Researcher: The target is a 2-oxoacid:acceptor oxidoreductase family protein from Bilophila wadsworthia.

Target sequence: MKQYQIIIAGSGGQGIIVMGQMLARAALLEGRNAAQTQSYGIAQRGGFCAAEVITDEDEILFQQVERPDTVVVLGREAAERFACTPAPVIYDSDIIPFAGGGWIGLPLSTLATRAGNARASNAAGTGALVALTGMVRLESFLQALDGFKGAVREANIKAAQAGYAALMDLFHEGAPHGH

Starting minibinder: MKSYTIVIKIFPKGDDVEIRGYLYDDDDDDPDVPLKAIMYWVPLKQASKSIENIISAFLLVIAQ

Predicted complex (target, then binder):
């Protein structure tokens, strides 16, 4: 049985919930079950927002994420909320000036801007999450993103590819032969 | 007079279903914003169990 639990966290307006849905749809394309849980309290008033996503080859009996495999952090409030997490964290180093050891900083806002839309940092961060966890194949995630339209679709796909590649490049810096 | 509204939407996708559950506090200042949302993407044969899980989770929120 292979279960993945992840959290994408940021602020309202950063497309957090929609990006979690794209991950869930990617898992469905691969024949797995998915669930997403979201709470709208303070986040709906312009603050913290998170999507909790679980994928499983079998039934998902408990839909709340308790032990995330990875957390993507897209803003300062999210960084504060997860400051003490034991989970691996991918964060936007363009927004968050520093983080403790063990966090993976990627220039997600820069990657999104280069992809054609500064608002696609959620897609870049999630692309990096896909590289780190392997919870879905990149192609399945890109296929889920194909449901967006026009320039937004293009930017999300490019941003996701860029985030994926950036994480993979980090893993190759210390290992001459891909491992 | 405290009340809550649960909305379940079901979207068939061939042999699979997308189930969207929303919990609303009827006294909330913003009636378009749910307290909680839970979504499942599962085979059709698992739909009833997934709906049970959503309702159980929402009842826990209501009970605090």
């Amino acid at each position: 049985m292979k279960q993945y639990q992840i959290i994408i966290a940021g602020s309202g307006g950063q497309g957090i919930i929609v990006m979690g849905q794209m991950l869930a749809r990617a898992a469905l394309l691969e024949g797995r079950n998915a669930a997403q849980t979201q709470s709208y309290g303070i986040a709906q008033r312009g603050g913290f927002c998170a999507a909790e996503v679980i994928t499983d080859e079998d039934e998902i009996l408990f839909q709340q994420v308790e032990r995330p495999d990875t957390v993507v952090v897209l803003g300062r409030e999210a960084a504060e909320r997860f400051a003490c997490t034991p989970a691996p964290v991918i964060y936007d180093s363009d927004i968050i000036p520093f983080a403790g050891g063990g966090w993976i900083g990627l220039p997600l806002s820069t990657l999104a801007t280069r992809a054609g839309n500064a608002r696609a940092s959620n897609a870049a961060g999630t692309g990096a999450l896909v590289a780190l966890t392997g919870m879905v194949r990149l192609e399945s995630f890109l296929q889920a993103l194909d449901g967006f339209k026009g320039a937004v679709r293009e930017a999300n796909i490019k941003a996701a590819q860029a985030g994926y590649a950036a994480l993979m490049d980090l893993f190759h810096e210390g290992a001459p032969h891909g491992h | 007079m405290k009340s809550y509204t649960i909305v379940i939407k079901i979207f068939p996708k061939g042999d699979d279903v997308e189930i969207r559950g929303y919990l609303y506090d009827d006294d909330d200042d913003d009636p378009d914003v749910p307290l909680k949302a839970i979504m499942y993407w599962v085979p059709l044969k698992q739909a009833s169990k997934s709906i049970e899980n959503i309702i159980s989770a929402f009842l826990l929120v209501i009970a605090q």

Modeller: All structures and effects on binding here are model predictions, with no laboratory measurement behind them.

Researcher: What does Glu18Trp do, in the binder's second strand?

Modeller: It is predicted to be tolerated, with no gain. Glu18 has no lasting contact with the target, whereas tryptophan lies against the target's Arg25 and Leu28. The binder's Asp16 loses its hold on Leu28, so one contact may simply be traded for another. The starting design remains the parent.

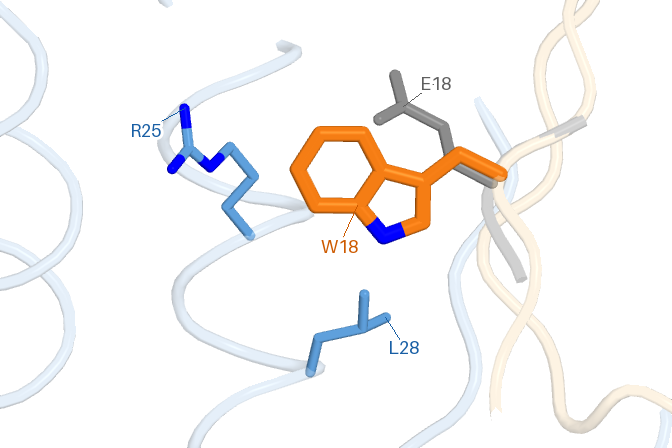
Glu18Trp beside the target's Arg25 and Leu28, with the old side chain gray, the new one orange and target residues blue. In every panel, a dashed line is a polar contact in that particular model; the description keeps to bonds found in a majority of the models.

Researcher: What about Pro34Leu in a binder loop, together with Val42Thr in the third strand?

Modeller: This variant underperforms in silico. In the parent, Pro34 rests on the target's Tyr40 and Val42 on the target's Asn33, but the variant has no reliable placement. Leucine could loosen the loop and threonine makes a nonpolar contact more polar; either could be responsible.

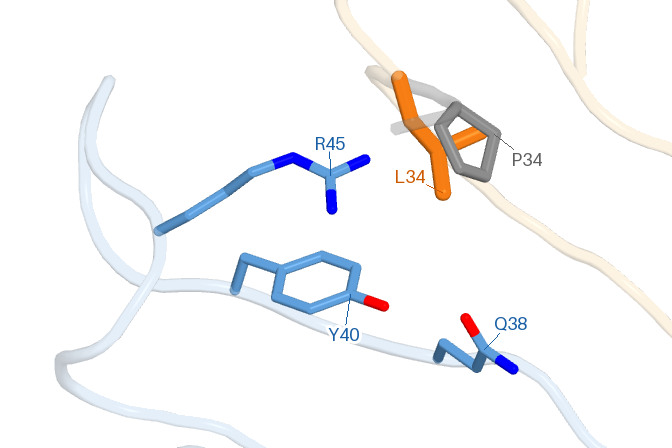
Pro34Leu with the target's Gln38, Tyr40 and Arg45.

Researcher: And Gln46Lys, in the loop after that strand?

Modeller: The expected result is a weaker binder. Gln46 hydrogen-bonds to the target's Asn33 and leans on its Glu59. Lysine might seem a good partner for that glutamate, yet the complex becomes uncertain. Perhaps the site favors an amide, which can both donate and accept hydrogen bonds.

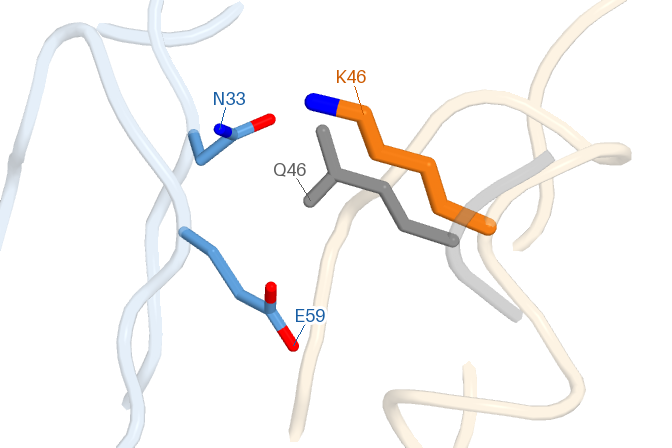
Gln46Lys with the target's Asn33 and Glu59.

Researcher: How does Tyr40Phe fare, in the binder's third strand?

Modeller: It performs on a par with the parent in silico. The tyrosine sits against the target's Ala35 and Ile60 and hydrogen-bonds to its Gln63. Phenylalanine gives up that bond but touches the same residues, suggesting that the ring matters more than the hydroxyl. Tyrosine stays.

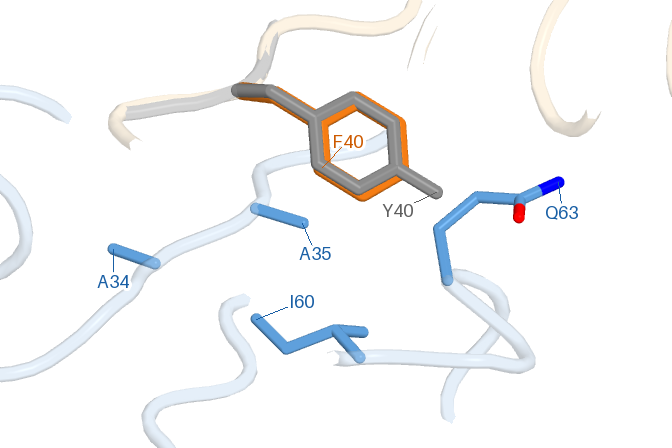
Tyr40Phe among the target's Ala34, Ala35, Ile60 and Gln63.

Researcher: What happens next door with Trp41Phe?

Modeller: That replacement is predicted to be damaging. Trp41 spreads across Gln21, Ala24 and Leu28 on a target helix and Ala34, Ala35 and Gln36 on a target strand, while its backbone pairs with Ala34. With phenylalanine, no dependable binding arrangement emerges. The smaller ring may offer too little surface to anchor this parent.

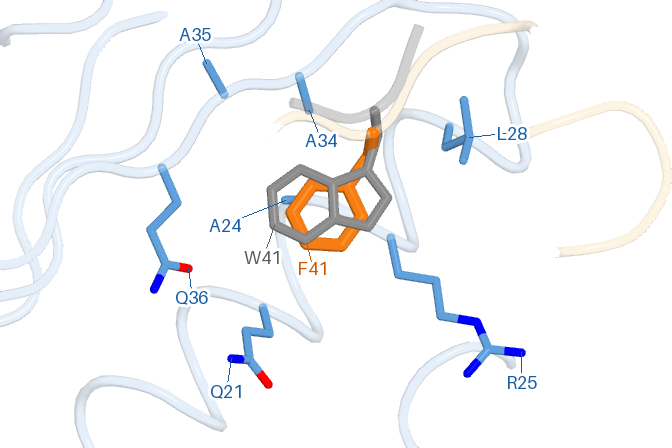
Trp41Phe with the target's Gln21, Ala24, Arg25, Leu28 and Ala34 to Gln36.

Researcher: Suppose Val33Ala, in a loop, is combined with Asn53Phe, in the binder's helix.

Modeller: The pair underperforms in silico. Val33 normally touches the target's Tyr40 and Gln44, and Asn53 hydrogen-bonds to the backbone of the target's Ile60. Alanine has less reach and phenylalanine's side chain cannot make that bond, but the variant's position is too uncertain to tell which matters.

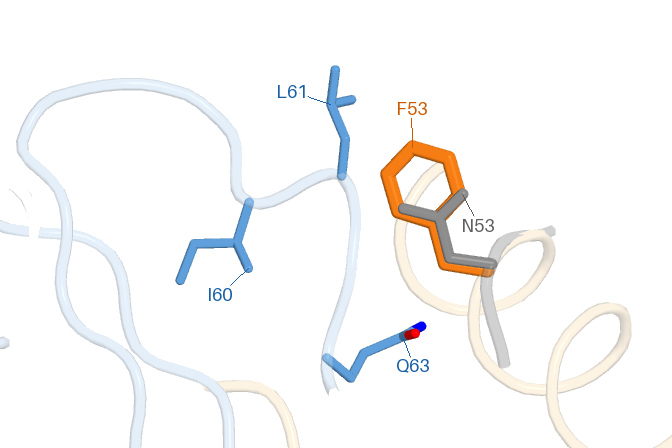
Asn53Phe near the target's Ile60, Leu61 and Gln63.

Researcher: What of Lys36Arg, in the third strand?

Modeller: It is predicted to be neutral. Lys36 only grazes the target's Thr37, Gln38, Ser39 and Gln64. The binder shifts, arginine meets the target's Trp103, and the binder's Val33 and Pro34 leave the target's Tyr40. Gain and loss appear to balance, and the starting design is still the parent.

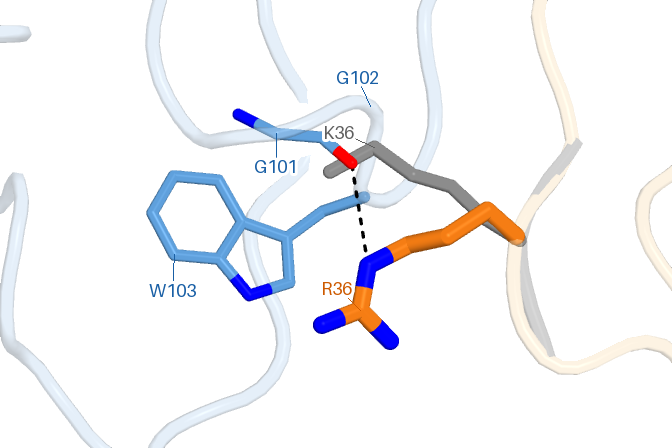
Lys36Arg by the target's Gly101, Gly102 and Trp103, with the old binder overlaid on the new pose.

Researcher: And Met39Glu with Trp41Phe, both in that strand?

Modeller: This variant outperforms the parent in silico by a wide margin. Met39 rests on the target's Gln21 and pairs with the backbone of its Gln36. Glutamate keeps those contacts and adds hydrogen bonds to both glutamines, whose amides suit a carboxylate. Phe41 retains the target's Gln21, Ala24 and Ala34 and picks up Arg25, though it covers less of the strand.

Elsewhere, the binder's Glu18 reaches the target's Arg25 and Asn53 gains a backbone hydrogen bond with the target's Gln63, while Val33 and Pro34 leave the target's Tyr40. Since Trp41Phe alone is unfavorable, Glu39 makes the difference when phenylalanine is present. Whether it would do as well beside tryptophan is unknown. Both replacements enter the new parent.

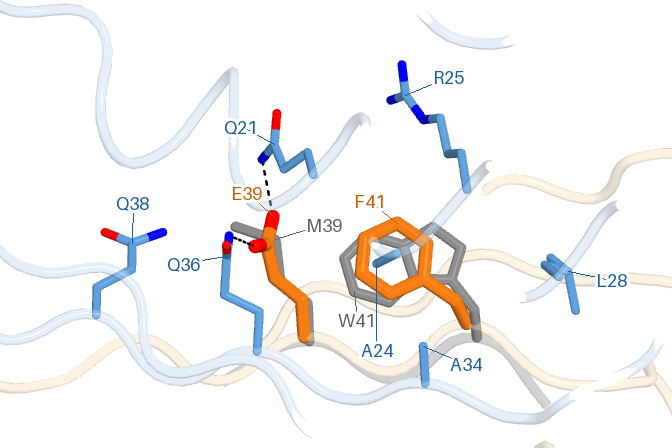
Met39Glu and Trp41Phe with the target's Gln21, Ala24, Arg25, Leu28, Ala34, Gln36 and Gln38.

Researcher: How do Asn53Met and Ala57Ile do in the binder's helix?

Modeller: Together they are predicted to be severely damaging. Methionine touches the target's Leu61 but loses Asn53's hydrogen bonds with the target's Ile60 and Gln63. Isoleucine presses on Gln63, which alanine only brushes, and the binder's Tyr40 comes away from Ile60. Lost polar bonds or added bulk could each explain it.

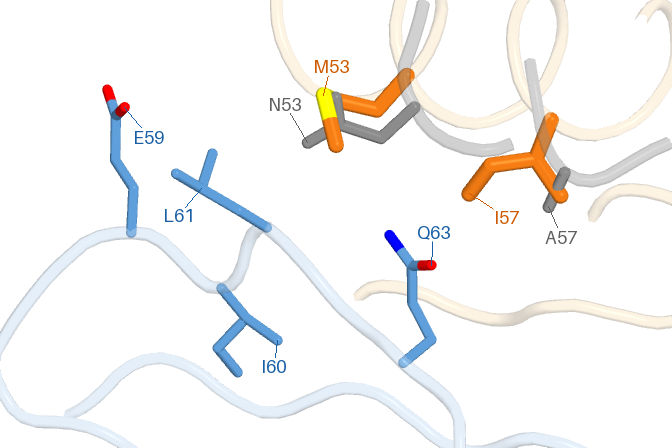
Asn53Met and Ala57Ile along the target's Glu59, Ile60, Leu61 and Gln63.

Researcher: What does Val42Tyr give, in the third strand?

Modeller: It is expected to be a weaker binder. Valine touches just the target's Asn33; tyrosine also reaches Ala34 and Glu59 and hydrogen-bonds to the Ile60 backbone. The binder's Val33 and Pro34 regain the target's Tyr40, and Lys36 meets the target's Thr37. However, the binder's Glu39 and Gln46 lose their hydrogen bonds to Gln36 and Asn33, respectively, and Glu18 leaves Arg25. The large ring seems to disturb more valuable contacts than it creates.

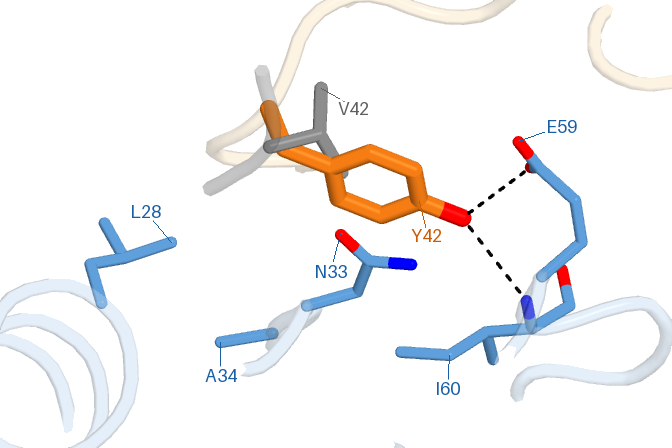
Val42Tyr with the target's Leu28, Asn33, Ala34, Glu59 and Ile60.

Researcher: And Lys49Ser, in the binder's helix?

Modeller: This one is predicted to be advantageous. Lysine lies against the target's Glu59 without forming a salt bridge, whereas serine hydrogen-bonds to it. The binder's Asn53 also settles against the target's Leu61. A short side chain may let the helix sit more snugly on this target loop. Ser49 is carried into the parent.

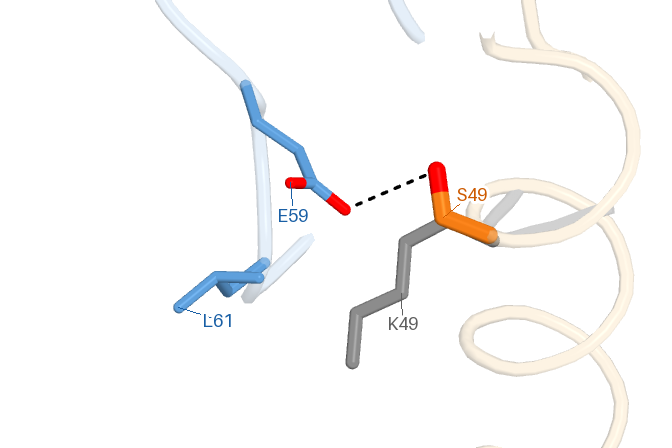
Lys49Ser beside the target's Glu59 and Leu61.

Researcher: What about Asp16Asn in the second strand, plus Ser56Asp in the helix?

Modeller: Predicted binding is essentially unchanged. Asparagine touches the target's Leu28 just as aspartate does, a contact that needs no charge. Neither serine nor aspartate at position 56 engages the target consistently. The parent stays as it is.

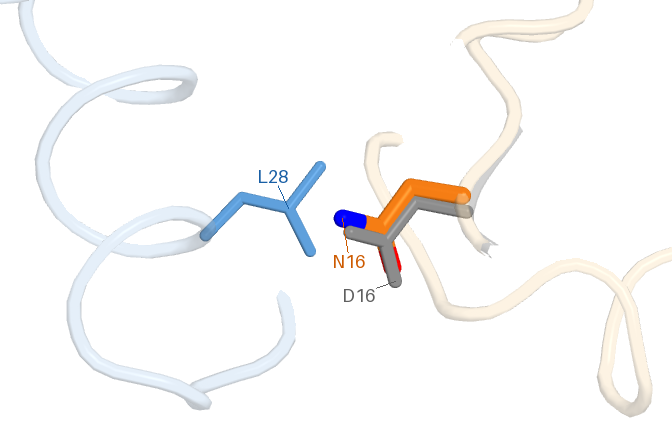
Asp16Asn beside the target's Leu28.

Researcher: How does the loop replacement Val33Ile fare with Asn53Arg?

Modeller: The combination is predicted to be tolerated, without improving on the parent. Isoleucine reaches the target's Gln44 and Arg45, where valine now has no stable contact. Arginine exchanges Asn53's hydrogen bond to the target's Glu59 for a salt bridge and keeps the contacts with Leu61 and Gln63. It gives up the bond to the Ile60 backbone, and the binder's Ser49 loses Glu59. These changes may cancel out, and neither replacement is kept.

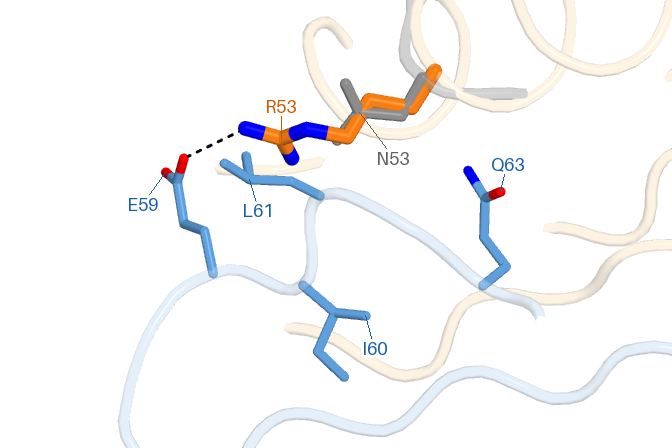
Asn53Arg with the target's Glu59, Ile60, Leu61 and Gln63.

Researcher: What does Val7Thr do in the binder's first strand?

Modeller: It makes no appreciable difference in silico. Neither residue maintains contact with the target, and threonine preserves valine's branched shape, which suits a strand. The parent keeps valine.

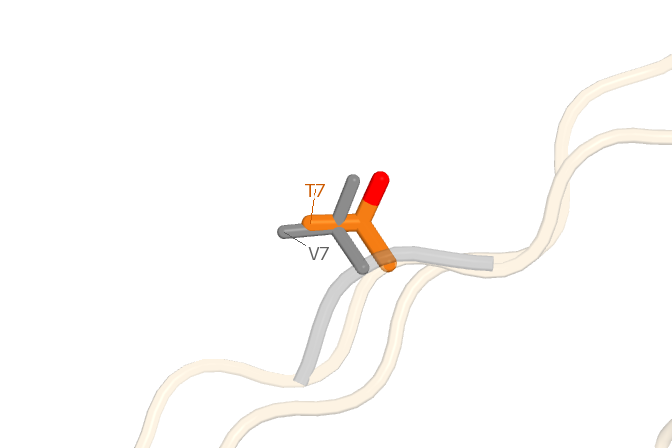
Val7Thr, with no target residue near enough to be drawn.

Researcher: And Glu39Arg, in the third strand?

Modeller: A much weaker binder is expected. Glu39 hydrogen-bonds to the target's Gln21 and Gln36, and with arginine the binder finds no convincing position. Arginine is longer, oppositely charged and a hydrogen-bond donor, so it probably cannot take over glutamate's role as an acceptor.

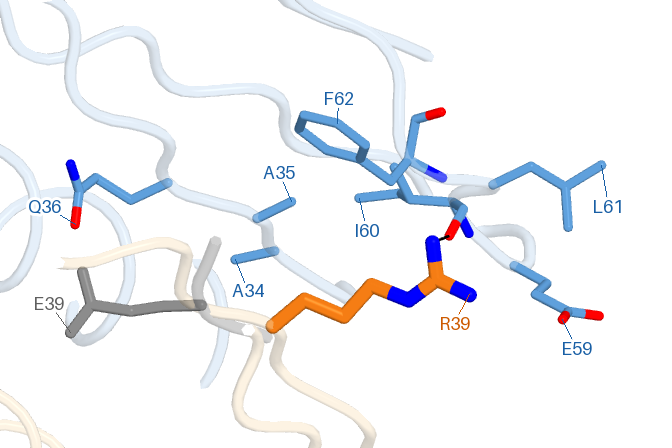
Glu39Arg with the target's Ala34 to Gln36 and Glu59 to Phe62.

Researcher: What happens with Phe41Asp and Asn53Asp together?

Modeller: The variant underperforms badly in silico, and its docking is unresolved. In the parent, Phe41 covers the target's Gln21, Ala24, Arg25, Leu28 and Ala34, a largely nonpolar surface ill suited to a small charged residue. Asn53 hydrogen-bonds to the target's Glu59 and Ile60 backbone, while aspartate lacks the donor group and could repel Glu59. Either replacement, or both, may be at fault.

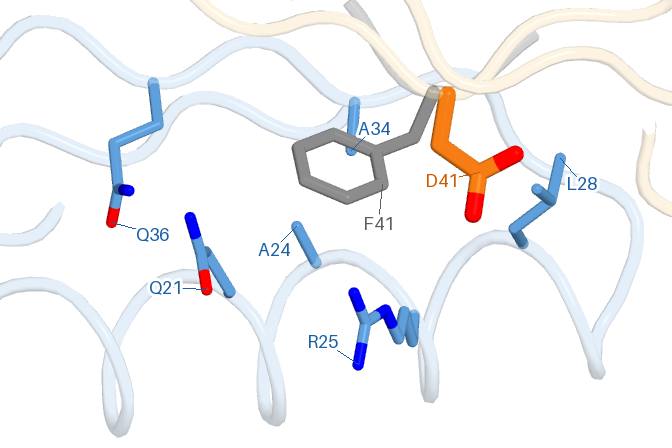
Phe41Asp with the target's Gln21, Ala24, Arg25, Leu28, Ala34 and Gln36, the variant overlaid on the earlier design's pose.

Researcher: How about Tyr40Val, in the binder's third strand?

Modeller: It is predicted to be highly damaging. Here the tyrosine lies against the target's Ala35, Ile60 and Gln63, with hydrogen bonds to Gln63 and the Ile60 backbone. Valine yields no trustworthy complex. Since phenylalanine is tolerated in the starting design, losing the ring is the likelier cause.

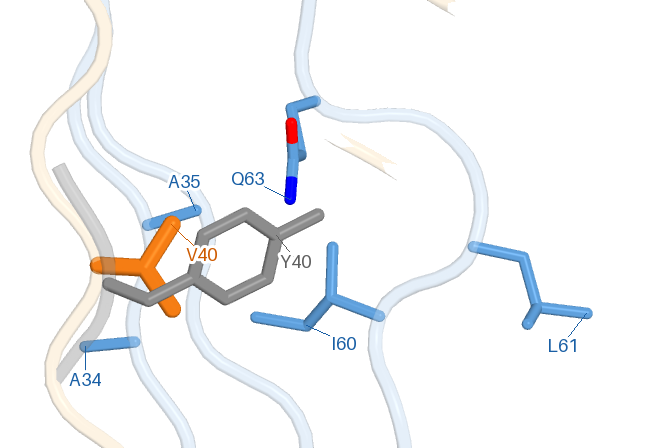
Tyr40Val among the target's Ala34, Ala35, Ile60, Leu61 and Gln63.

Researcher: Which design comes out best overall?

Modeller: The one carrying Met39Glu, Trp41Phe and Lys49Ser. It far outperforms the starting design in silico, and its interface is predicted with confidence.

Final sequence: MKSYTIVIKIFPKGDDVEIRGYLYDDDDDDPDVPLKAIEYFVPLKQASSSIENIISAFLLVIAQ

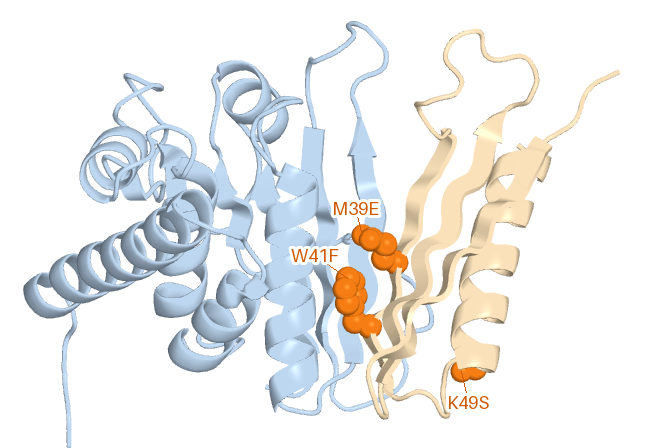
The final complex, with the target pale blue, the binder pale orange and side chains that differ from the start as orange spheres.

Researcher: So what does this target want from a binder?

Modeller: The predictions favor a strand that pairs with the target's own, joining the backbones of binder positions 37, 39 and 41 to the target's Gln38, Gln36 and Ala34. Along it, they favor glutamate at 39 to accept hydrogen bonds from Gln21 and Gln36, and an aromatic ring at 40 against Ala35, Ile60 and Gln63. Position 41 suits another aromatic, facing the target helix around Ala24 and Leu28, though phenylalanine succeeds there only alongside Glu39.

Around that core, they favor a compact valine at 42 and glutamine at 46, both against the target's Asn33. The target loop from Glu59 to Gln63 suits polar partners, serine at 49 and asparagine at 53, with arginine at 53 tolerated alongside Ile33. Positions 7, 16, 18, 36 and 56 accept the replacements tried without benefit.

The predictions argue against arginine at 39, valine at 40, tyrosine at 42 and lysine at 46. Aspartate at 41 and nonpolar or acidic residues at 53 also look risky, though that evidence comes only from paired replacements. Added contact surface is not favored when it costs the hydrogen bonds already in place.